Changes to a minibinder against a bacterial nitrogen regulatory protein

The target was a bacterial nitrogen regulatory protein: MFPEGFIDPQRILCGVEISSKKRSLEMLGGLFAATDSGLSQDMVFDALLQRERLGSTGLGRGIALPHARMAQIKRAVGAFIQTTQGVDFDAIDNQPVDLAFAMLVPEEATEEHLQLLSKLASLFGDKTFCDRLRQCRSPDEVIELIQQPSPEPSQQ

The starting binder was: MSIFEKILKKAKRKFDELKKKFGGDNEILKRLFIMILIDDFEDAFRKGLVSEEELEEFKKRLRKF

A model of the two together, with the target as the first chain:
Amino acid sequence: MFPEGFIDPQRILCGVEISSKKRSLEMLGGLFAATDSGLSQDMVFDALLQRERLGSTGLGRGIALPHARMAQIKRAVGAFIQTTQGVDFDAIDNQPVDLAFAMLVPEEATEEHLQLLSKLASLFGDKTFCDRLRQCRSPDEVIELIQQPSPEPSQQ
Amino acid sequence: MSIFEKILKKAKRKFDELKKKFGGDNEILKRLFIMILIDDFEDAFRKGLVSEEELEEFKKRLRKF
């Protein structure tokens, strides 16, 4: 479903106590840096923030898809946090965000970037799936849910 | 055709292709289109095809309801 190395338990946190969008992006930056010695938390945070300032990545219903292009990235990588309370992401529906799946992509990746965003949006657009994610207590539980086949096909 | 109109048309094509694969229209898909459009403007800005003033005007137009 997702490219090799895109999902990694070392880049997943459940039940995080974070109160702001800035701190959410800082924490996500740290997750990416933890598995790539060529990245720093501040480097990734700045990239995520730069994109976020162009327009919120809050999709609604408690979901955000922070993302950025970075020259240092050779293959798309993802990170995920689930927060204990909603965080103001300036989402279009004005609902706070408690599920944030971030990704970094190579600067030249235009079609791959869109395919990944589309897959993530489709997955997180399922309310039942998101409710189950909110109950996960470990990265392994999150990965099991993300890698499951869709539980219900959509005809519409 | 202006650079704004070219980017909008390109983003709409990308979205229309993605929509064919998902089937059905929903609120998340509409929000995904806006995200694609913003990403395309950022890419154009990074490539020097769009000025900072043009990017700010684009953002202003997107925020009006």
């Amino acid at each position: 479903m997702f490219p090799e190395g895109f999902i990694d338990p070392q880049r997943i946190l459940c039940g995080v106590e974070i109160s702001s969008k800035k701190r959410s992006l800082e924490m996500l930056g740290g997750l990416f840096a933890a598995t790539d010695s060529g990245l720093s938390q501040d480097m990734v945070f700045d990239a995520l923030l730069q994109r976020e300032r162009l327009g919120s990545t809050g999709l609604g219903r408690g979901i955000a898809l922070p993302h950025a292009r970075m020259a240092q990235i050779k293959r798309a990588v993802g990170a995920f946090i689930q927060t204990t309370q909603g965080v103001d992401f300036d989402a279009i529906d004005n609902q706070p965000v408690d599920l944030a799946f971030a990704m970094l992509v190579p600067e030249e990746a235009t079609e791959e970037h869109l395919q990944l965003l589309s897959k993530l949006a489709s997955l997180f657009g399922d309310k039942t799936f998101c409710d189950r994610l909110r109950q996960c207590r470990s990265p392994d539980e999150v990965i099991e849910l993300i890698q499951q086949p869709s539980p219900e096909p959509s005809q519409q | 055709m202006s650079i704004f109109e070219k980017i909008l048309k390109k983003a709409k094509r990308k979205f229309d292709e993605l929509k064919k694969k998902f089937g059905g229209d929903n609120e998340i898909l509409k929000r995904l289109f806006i995200m694609i459009l913003i990403d395309d403007f950022e890419d154009a800005f990074r490539k020097g095809l769009v000025s900072e003033e043009e990017l700010e005007e684009f953002k202003k137009r997107l925020r009006k309801f």

Every structure and every effect on binding described here was computed, not measured.

Step 1. The change p.Gly23Lys ranked higher than the starting binder and became the running best. This loop glycine had no steady contact, and lysine only grazed the target's Ser122, too little to explain the gain.

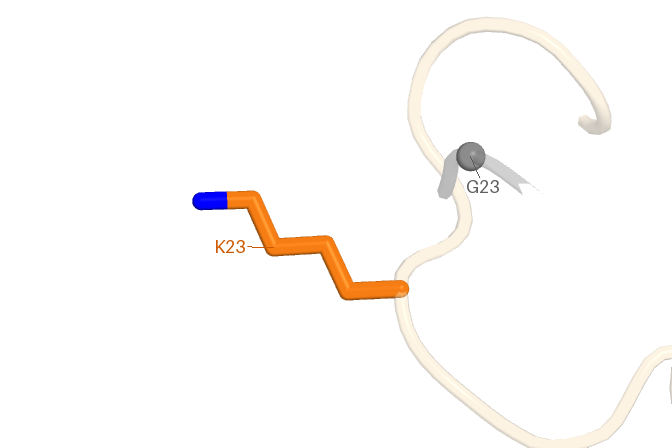
The site of p.Gly23Lys, with the old binder overlaid on the new pose and no target residue near enough to draw; close-ups show old side chains gray, new ones orange and target residues blue. Throughout, dashed lines are the polar contacts of just the one model drawn; the text goes by what most predictions agree on, which may be fewer bonds.

Step 2. With p.Asp39His, predicted binding diminished sharply. In helix 2, Asp39 had formed a salt bridge with target Arg51 and hydrogen bonds with target His67 and His113. Histidine yielded no reliable pose, suggesting that this site needed the small, negatively charged carboxylate.

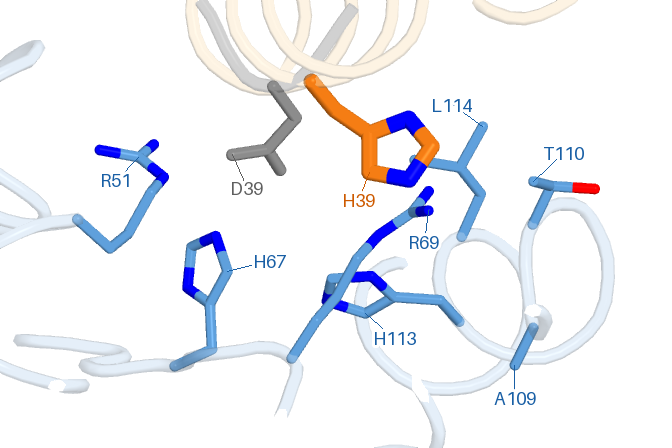
The change p.Asp39His amid target Arg51, His67 and His113.

Step 3. The pair p.Glu17Arg/p.Ile28Gln was predicted to boost binding and was carried forward. In helix 1, Arg17 brushed target Glu111 and Leu114, where glutamate had made no lasting contact. In helix 2, Gln28 kept isoleucine's packing against target Leu59 but left Gly125. Removing charge repulsion near Glu111 may have helped, though neither change was tested alone.

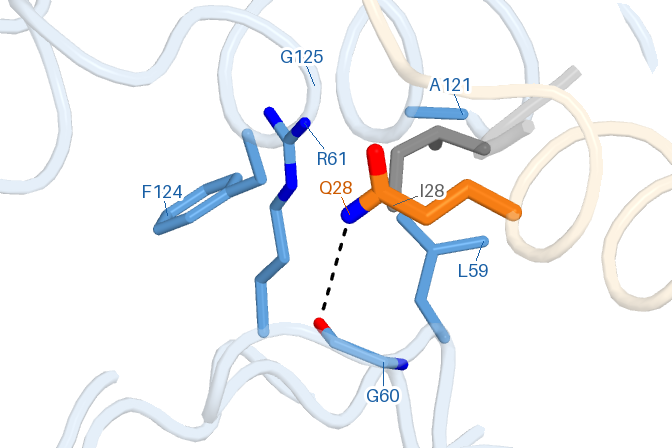
The change p.Ile28Gln near target Leu59, Arg61 and Gly125.

Step 4. The change p.Gln28Glu was computed to be unfavorable. The side chain shifted from target Leu59 to Gly125, and binder Leu32 lost target Ala121. A charge probably suited the greasy surface of Leu59 less well than a neutral amide.

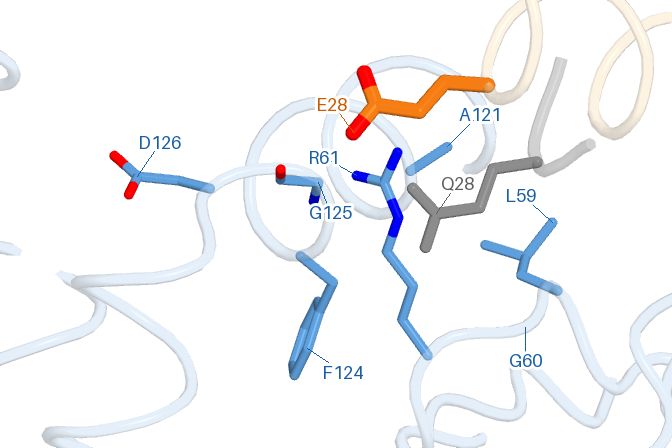
The change p.Gln28Glu near target Leu59 and Gly125.

Step 5. The pair p.Met35Thr/p.Asp39Ile ranked far lower. Met35, in helix 2, had nestled against target Thr57, Leu59, His67 and Leu117; threonine reached only Leu117. Ile39 lay against target His113 and Leu114 and made a backbone hydrogen bond to Arg69, but gave up aspartate's polar network. Either loss could have been costly.

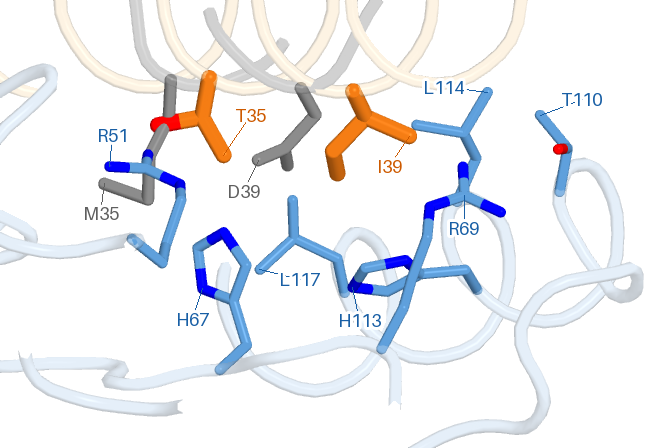
The changes p.Met35Thr/p.Asp39Ile with target Arg51, His67, His113 and Leu117.

Step 6. Together, p.Gly24Ser/p.Gln28Ser/p.Glu42Tyr were expected to hurt. Loop position 24 remained barely in contact. Tyr42, in helix 2, added a hydrogen bond to target Gln50 and packing on Arg51 while keeping Leu54. However, the short Ser28 lost target Leu59, and binder Phe22 and Leu32 both left target Ala121, perhaps outweighing those additions.

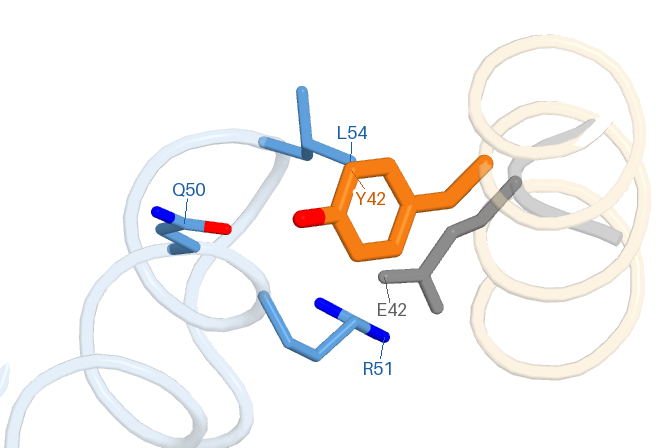
The change p.Glu42Tyr beside target Gln50, Arg51 and Leu54.

Step 7. On its own, p.Arg46Phe ranked lower. From helix 2, arginine had made a salt bridge with target Glu107 and a hydrogen bond to the backbone of Arg69. Phenylalanine could supply neither and found no stable contact, which likely explained the decline.

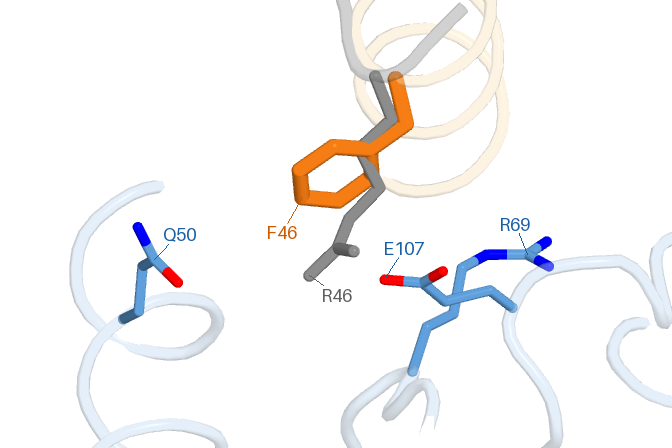
The change p.Arg46Phe near target Arg69 and Glu107.

Step 8. The change p.Met35Glu was computed to be strongly unfavorable. No dependable pose replaced methionine's fit against target Thr57, Leu59, His67 and Leu117. Burying a carboxylate on this largely nonpolar patch presumably cost too much in lost hydration.

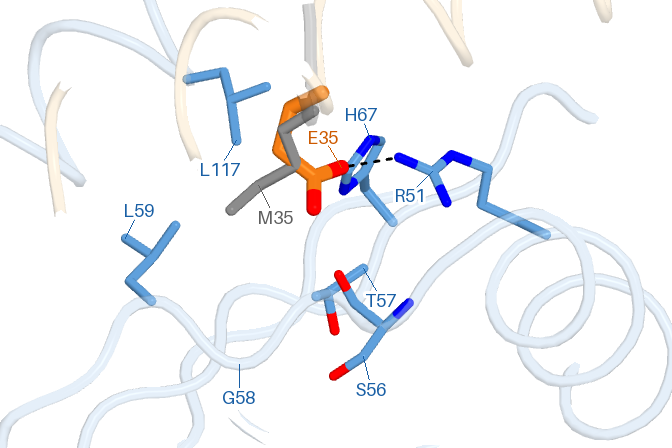
The change p.Met35Glu among target Thr57, Leu59, His67 and Leu117.

Step 9. Predicted binding fell steeply with p.Asp39Gln/p.Arg46His, and the binder could not be placed with confidence. The pair removed the charges that had met target Arg51 and Glu107. Glutamine can still form hydrogen bonds, so polarity alone may not have sufficed at 39, although losing Arg46 clouded that reading.

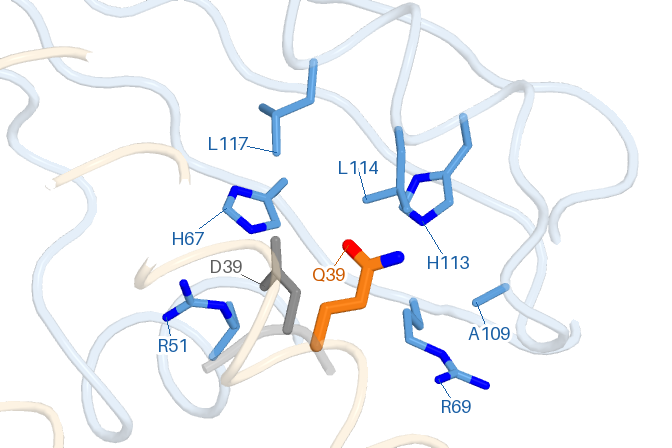
The change p.Asp39Gln facing target Arg51, His67 and His113.

Step 10. The pair p.Lys20Gln/p.Asp25Gln was expected to hurt. Position 20, in helix 1, had no persistent target contact before or after. Loop residue Asp25 had been salt-bridged to target Arg61, whereas neutral glutamine disengaged, making it the likelier cause.

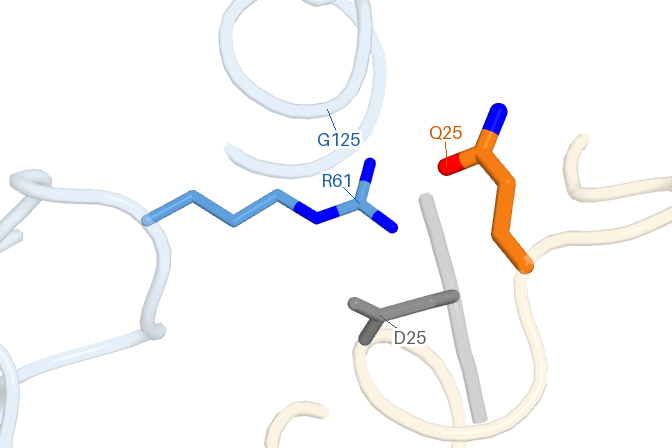
The change p.Asp25Gln near target Arg61 and Gly125.

Step 11. The combination p.Asp25Tyr/p.Ile36Val ranked much lower. Tyr25 still lay against target Arg61, but with a hydrogen bond in place of the salt bridge. Val36, in helix 2, still met target Leu114, and binder Leu32 even gained target Leu117 and Ser118. These contacts did not account for so large a drop.

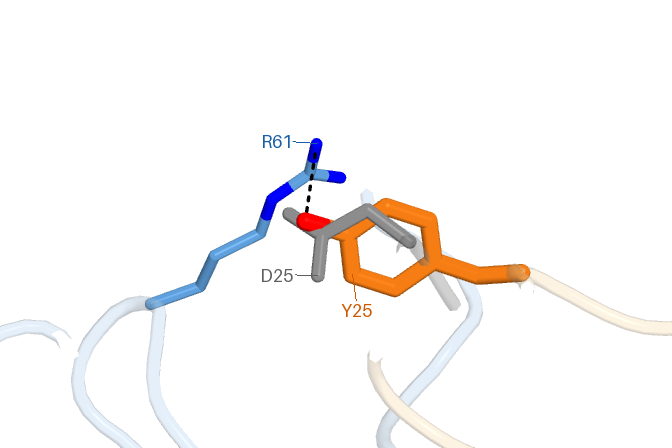
The change p.Asp25Tyr beside target Arg61.

Step 12. With p.Ile38Phe the ranking was essentially unchanged, and the running best stayed. This helix 2 position kept target Leu54 and Gly55 but lost Arg51, to which binder Met35 gained a backbone hydrogen bond. The site apparently had room for a larger hydrophobic group without rewarding it.

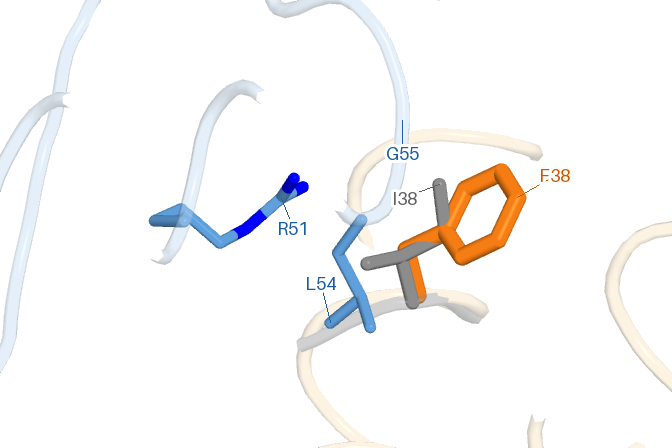
The change p.Ile38Phe against target Arg51, Leu54 and Gly55.

Step 13. The loop changes p.Phe22Met/p.Lys23Tyr/p.Asp25Glu were predicted to diminish binding. Met22 kept target Ser122 and traded Ala121 for Ser118, while Glu25 preserved the salt bridge to target Arg61. In the running best, Lys23 had been paired with target Asp126; tyrosine lost that salt bridge and made no steady contact, a plausible contributor.

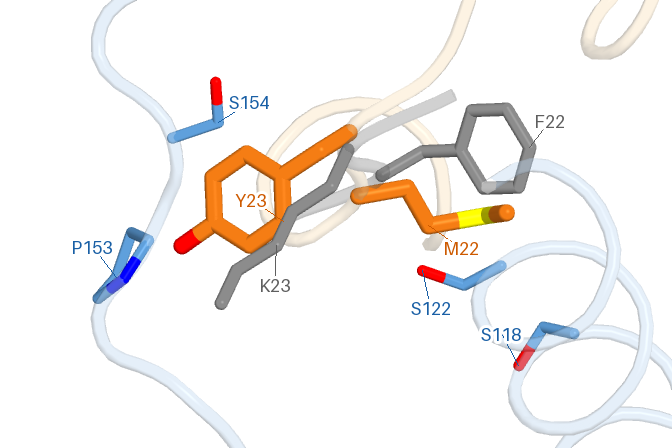
The changes p.Phe22Met/p.Lys23Tyr near target Ser118 and Ser122, with the old binder overlaid on the new pose.

Step 14. The set p.Lys14Thr/p.Met35Ala/p.Lys47Ala was expected to hurt badly, and no trustworthy pose emerged. Lys14, in helix 1, had rested on target Leu114, while Lys47, in helix 2, had only skimmed target Thr110. The chief suspect was Ala35, too small to fill methionine's place between target Thr57, Leu59 and Leu117.

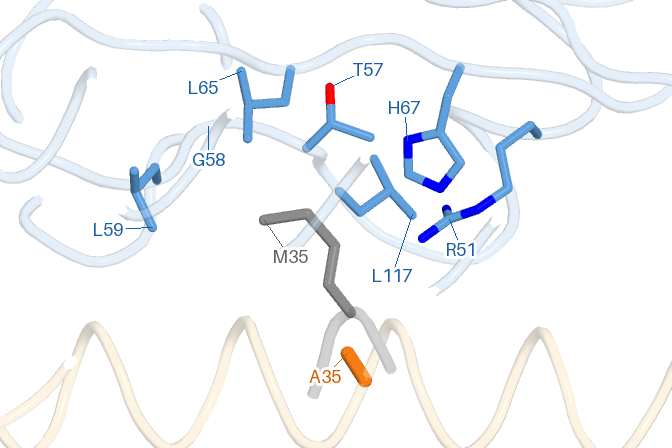
The change p.Met35Ala with target Thr57, Leu59, His67 and Leu117.

Step 15. The changes p.Leu32Met/p.Glu42Ala/p.Leu55Tyr ranked lower. Met32, in helix 2, touched target Ala121 as leucine had. Ala42 nearly lost target Leu54, while Tyr55, in helix 3, turned a glancing touch on it into packing. These modest shifts offered no clear explanation.

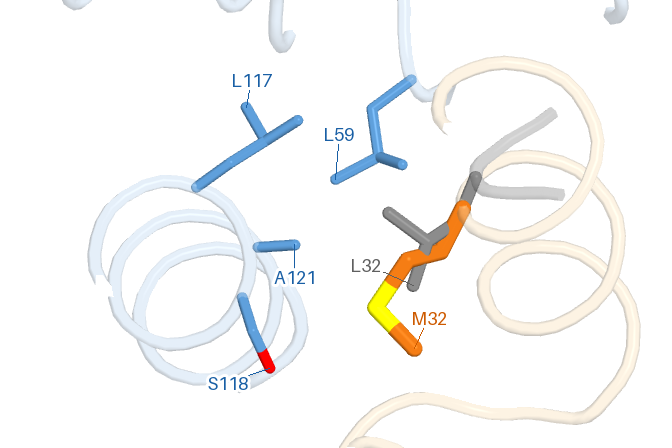
The change p.Leu32Met near target Leu117 and Ala121.

Step 16. The set p.Phe22Leu/p.Glu27Ser/p.Met35Ile ranked about level with the running best and was not kept. Leu22 held target Ser122 but lost Ala121, and Ser27, in helix 2, grazed target Ile92 where glutamate had been disengaged. Ile35 retained target Thr57 and Leu117 and made a backbone hydrogen bond to Arg51. Position 35 thus seemed to accept another sizeable nonpolar side chain.

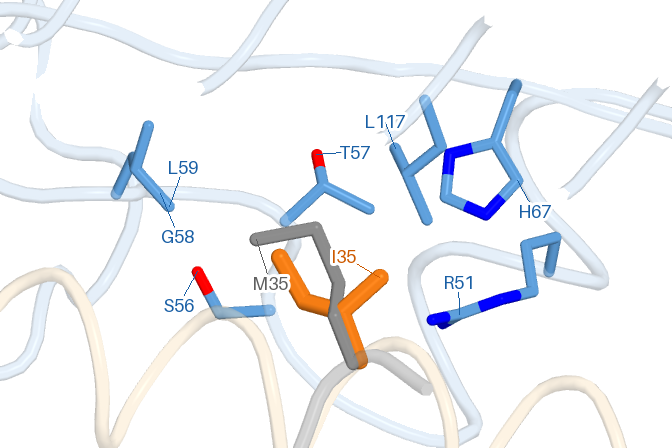
The change p.Met35Ile with target Arg51, Thr57 and Leu117.

Step 17. Together, p.Leu18Ile/p.Glu27Leu/p.Ile38Val were computed to be favorable and gave a new running best. Ile18, in helix 1, kept target Leu114 and Ser118, and Val38 kept target Arg51 and Leu54 but left Gly55. Leu27 newly packed against target Ile92 and Asp93, while binder Arg31 gained hydrogen bonds to the backbone of target Ser56 and Asp90. A nonpolar group at 27 may have settled helix 2 against these loops, but no change was isolated.

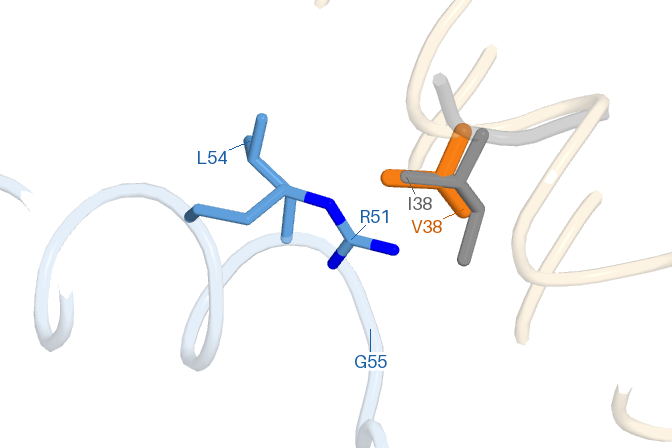
The change p.Ile38Val beside target Arg51, Leu54 and Gly55.

Step 18. The helix 2 changes p.Gln28Lys/p.Arg31Gln/p.Leu32Ala were predicted to diminish binding greatly. Lys28 moved to target Gly125, abandoning Leu59, Arg61 and a hydrogen bond to the Gly60 backbone. Arg31 had bonded to the backbone of target Ser56, Gly58 and Asp90; glutamine engaged only Leu59. Ala32 lost target Leu117 and Ala121. Polar anchoring and hydrophobic packing went together, so the blame could not be divided.

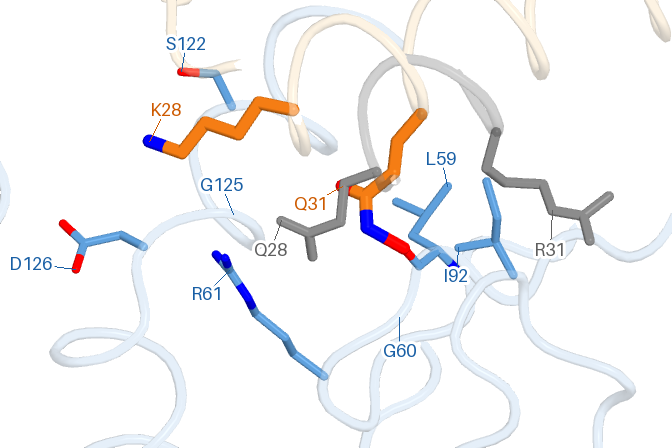
The changes p.Gln28Lys/p.Arg31Gln near target Leu59, Gly60, Ile92 and Gly125.

The best design came from step 17 and carried p.Glu17Arg/p.Leu18Ile/p.Gly23Lys/p.Glu27Leu/p.Ile28Gln/p.Ile38Val. It ranked far higher than the start, with a confidently predicted interface: MSIFEKILKKAKRKFDRIKKKFKGDNLQLKRLFIMILVDDFEDAFRKGLVSEEELEEFKKRLRKF

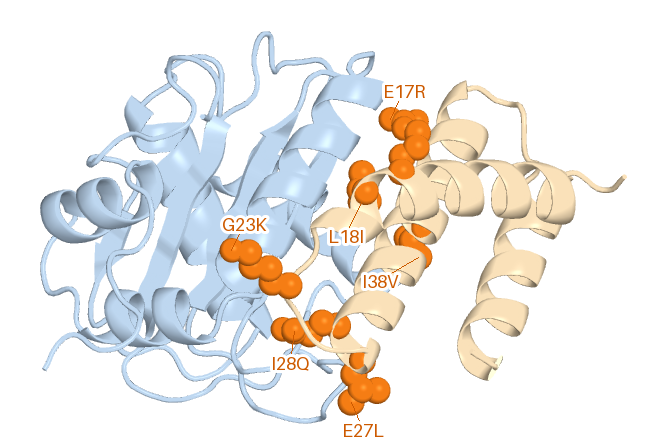
The final complex, with the target pale blue, the binder pale orange and side chains that differ from the start as orange spheres.

The predictions favored a binder whose helix 2 carried most of the interface. At its center they called for aspartate at 39, facing target Arg51, His67 and His113, and a sizeable nonpolar residue at 35, methionine or perhaps isoleucine, against target Thr57. Around these, the best design placed Leu27 on target Ile92, Leu32 on Leu117 and Ala121, Ile18 and Ile36 on Leu114, and Val38 on Leu54, where size seemed less critical.

The favored polar residues were neutral Gln28 beside target Leu59, Arg31 reaching the target's loop backbone, and complementary charges: binder Arg46 with target Glu107, Asp25 with Arg61, and Arg17 with Glu111. Lysine also ranked above glycine at 23. Support for several of these came only from combined changes. The predictions argued against replacing Asp39, putting a small or charged residue at 35, adding charge at 28, removing the charge at 25 or 46, and shortening Arg31 and Leu32 together.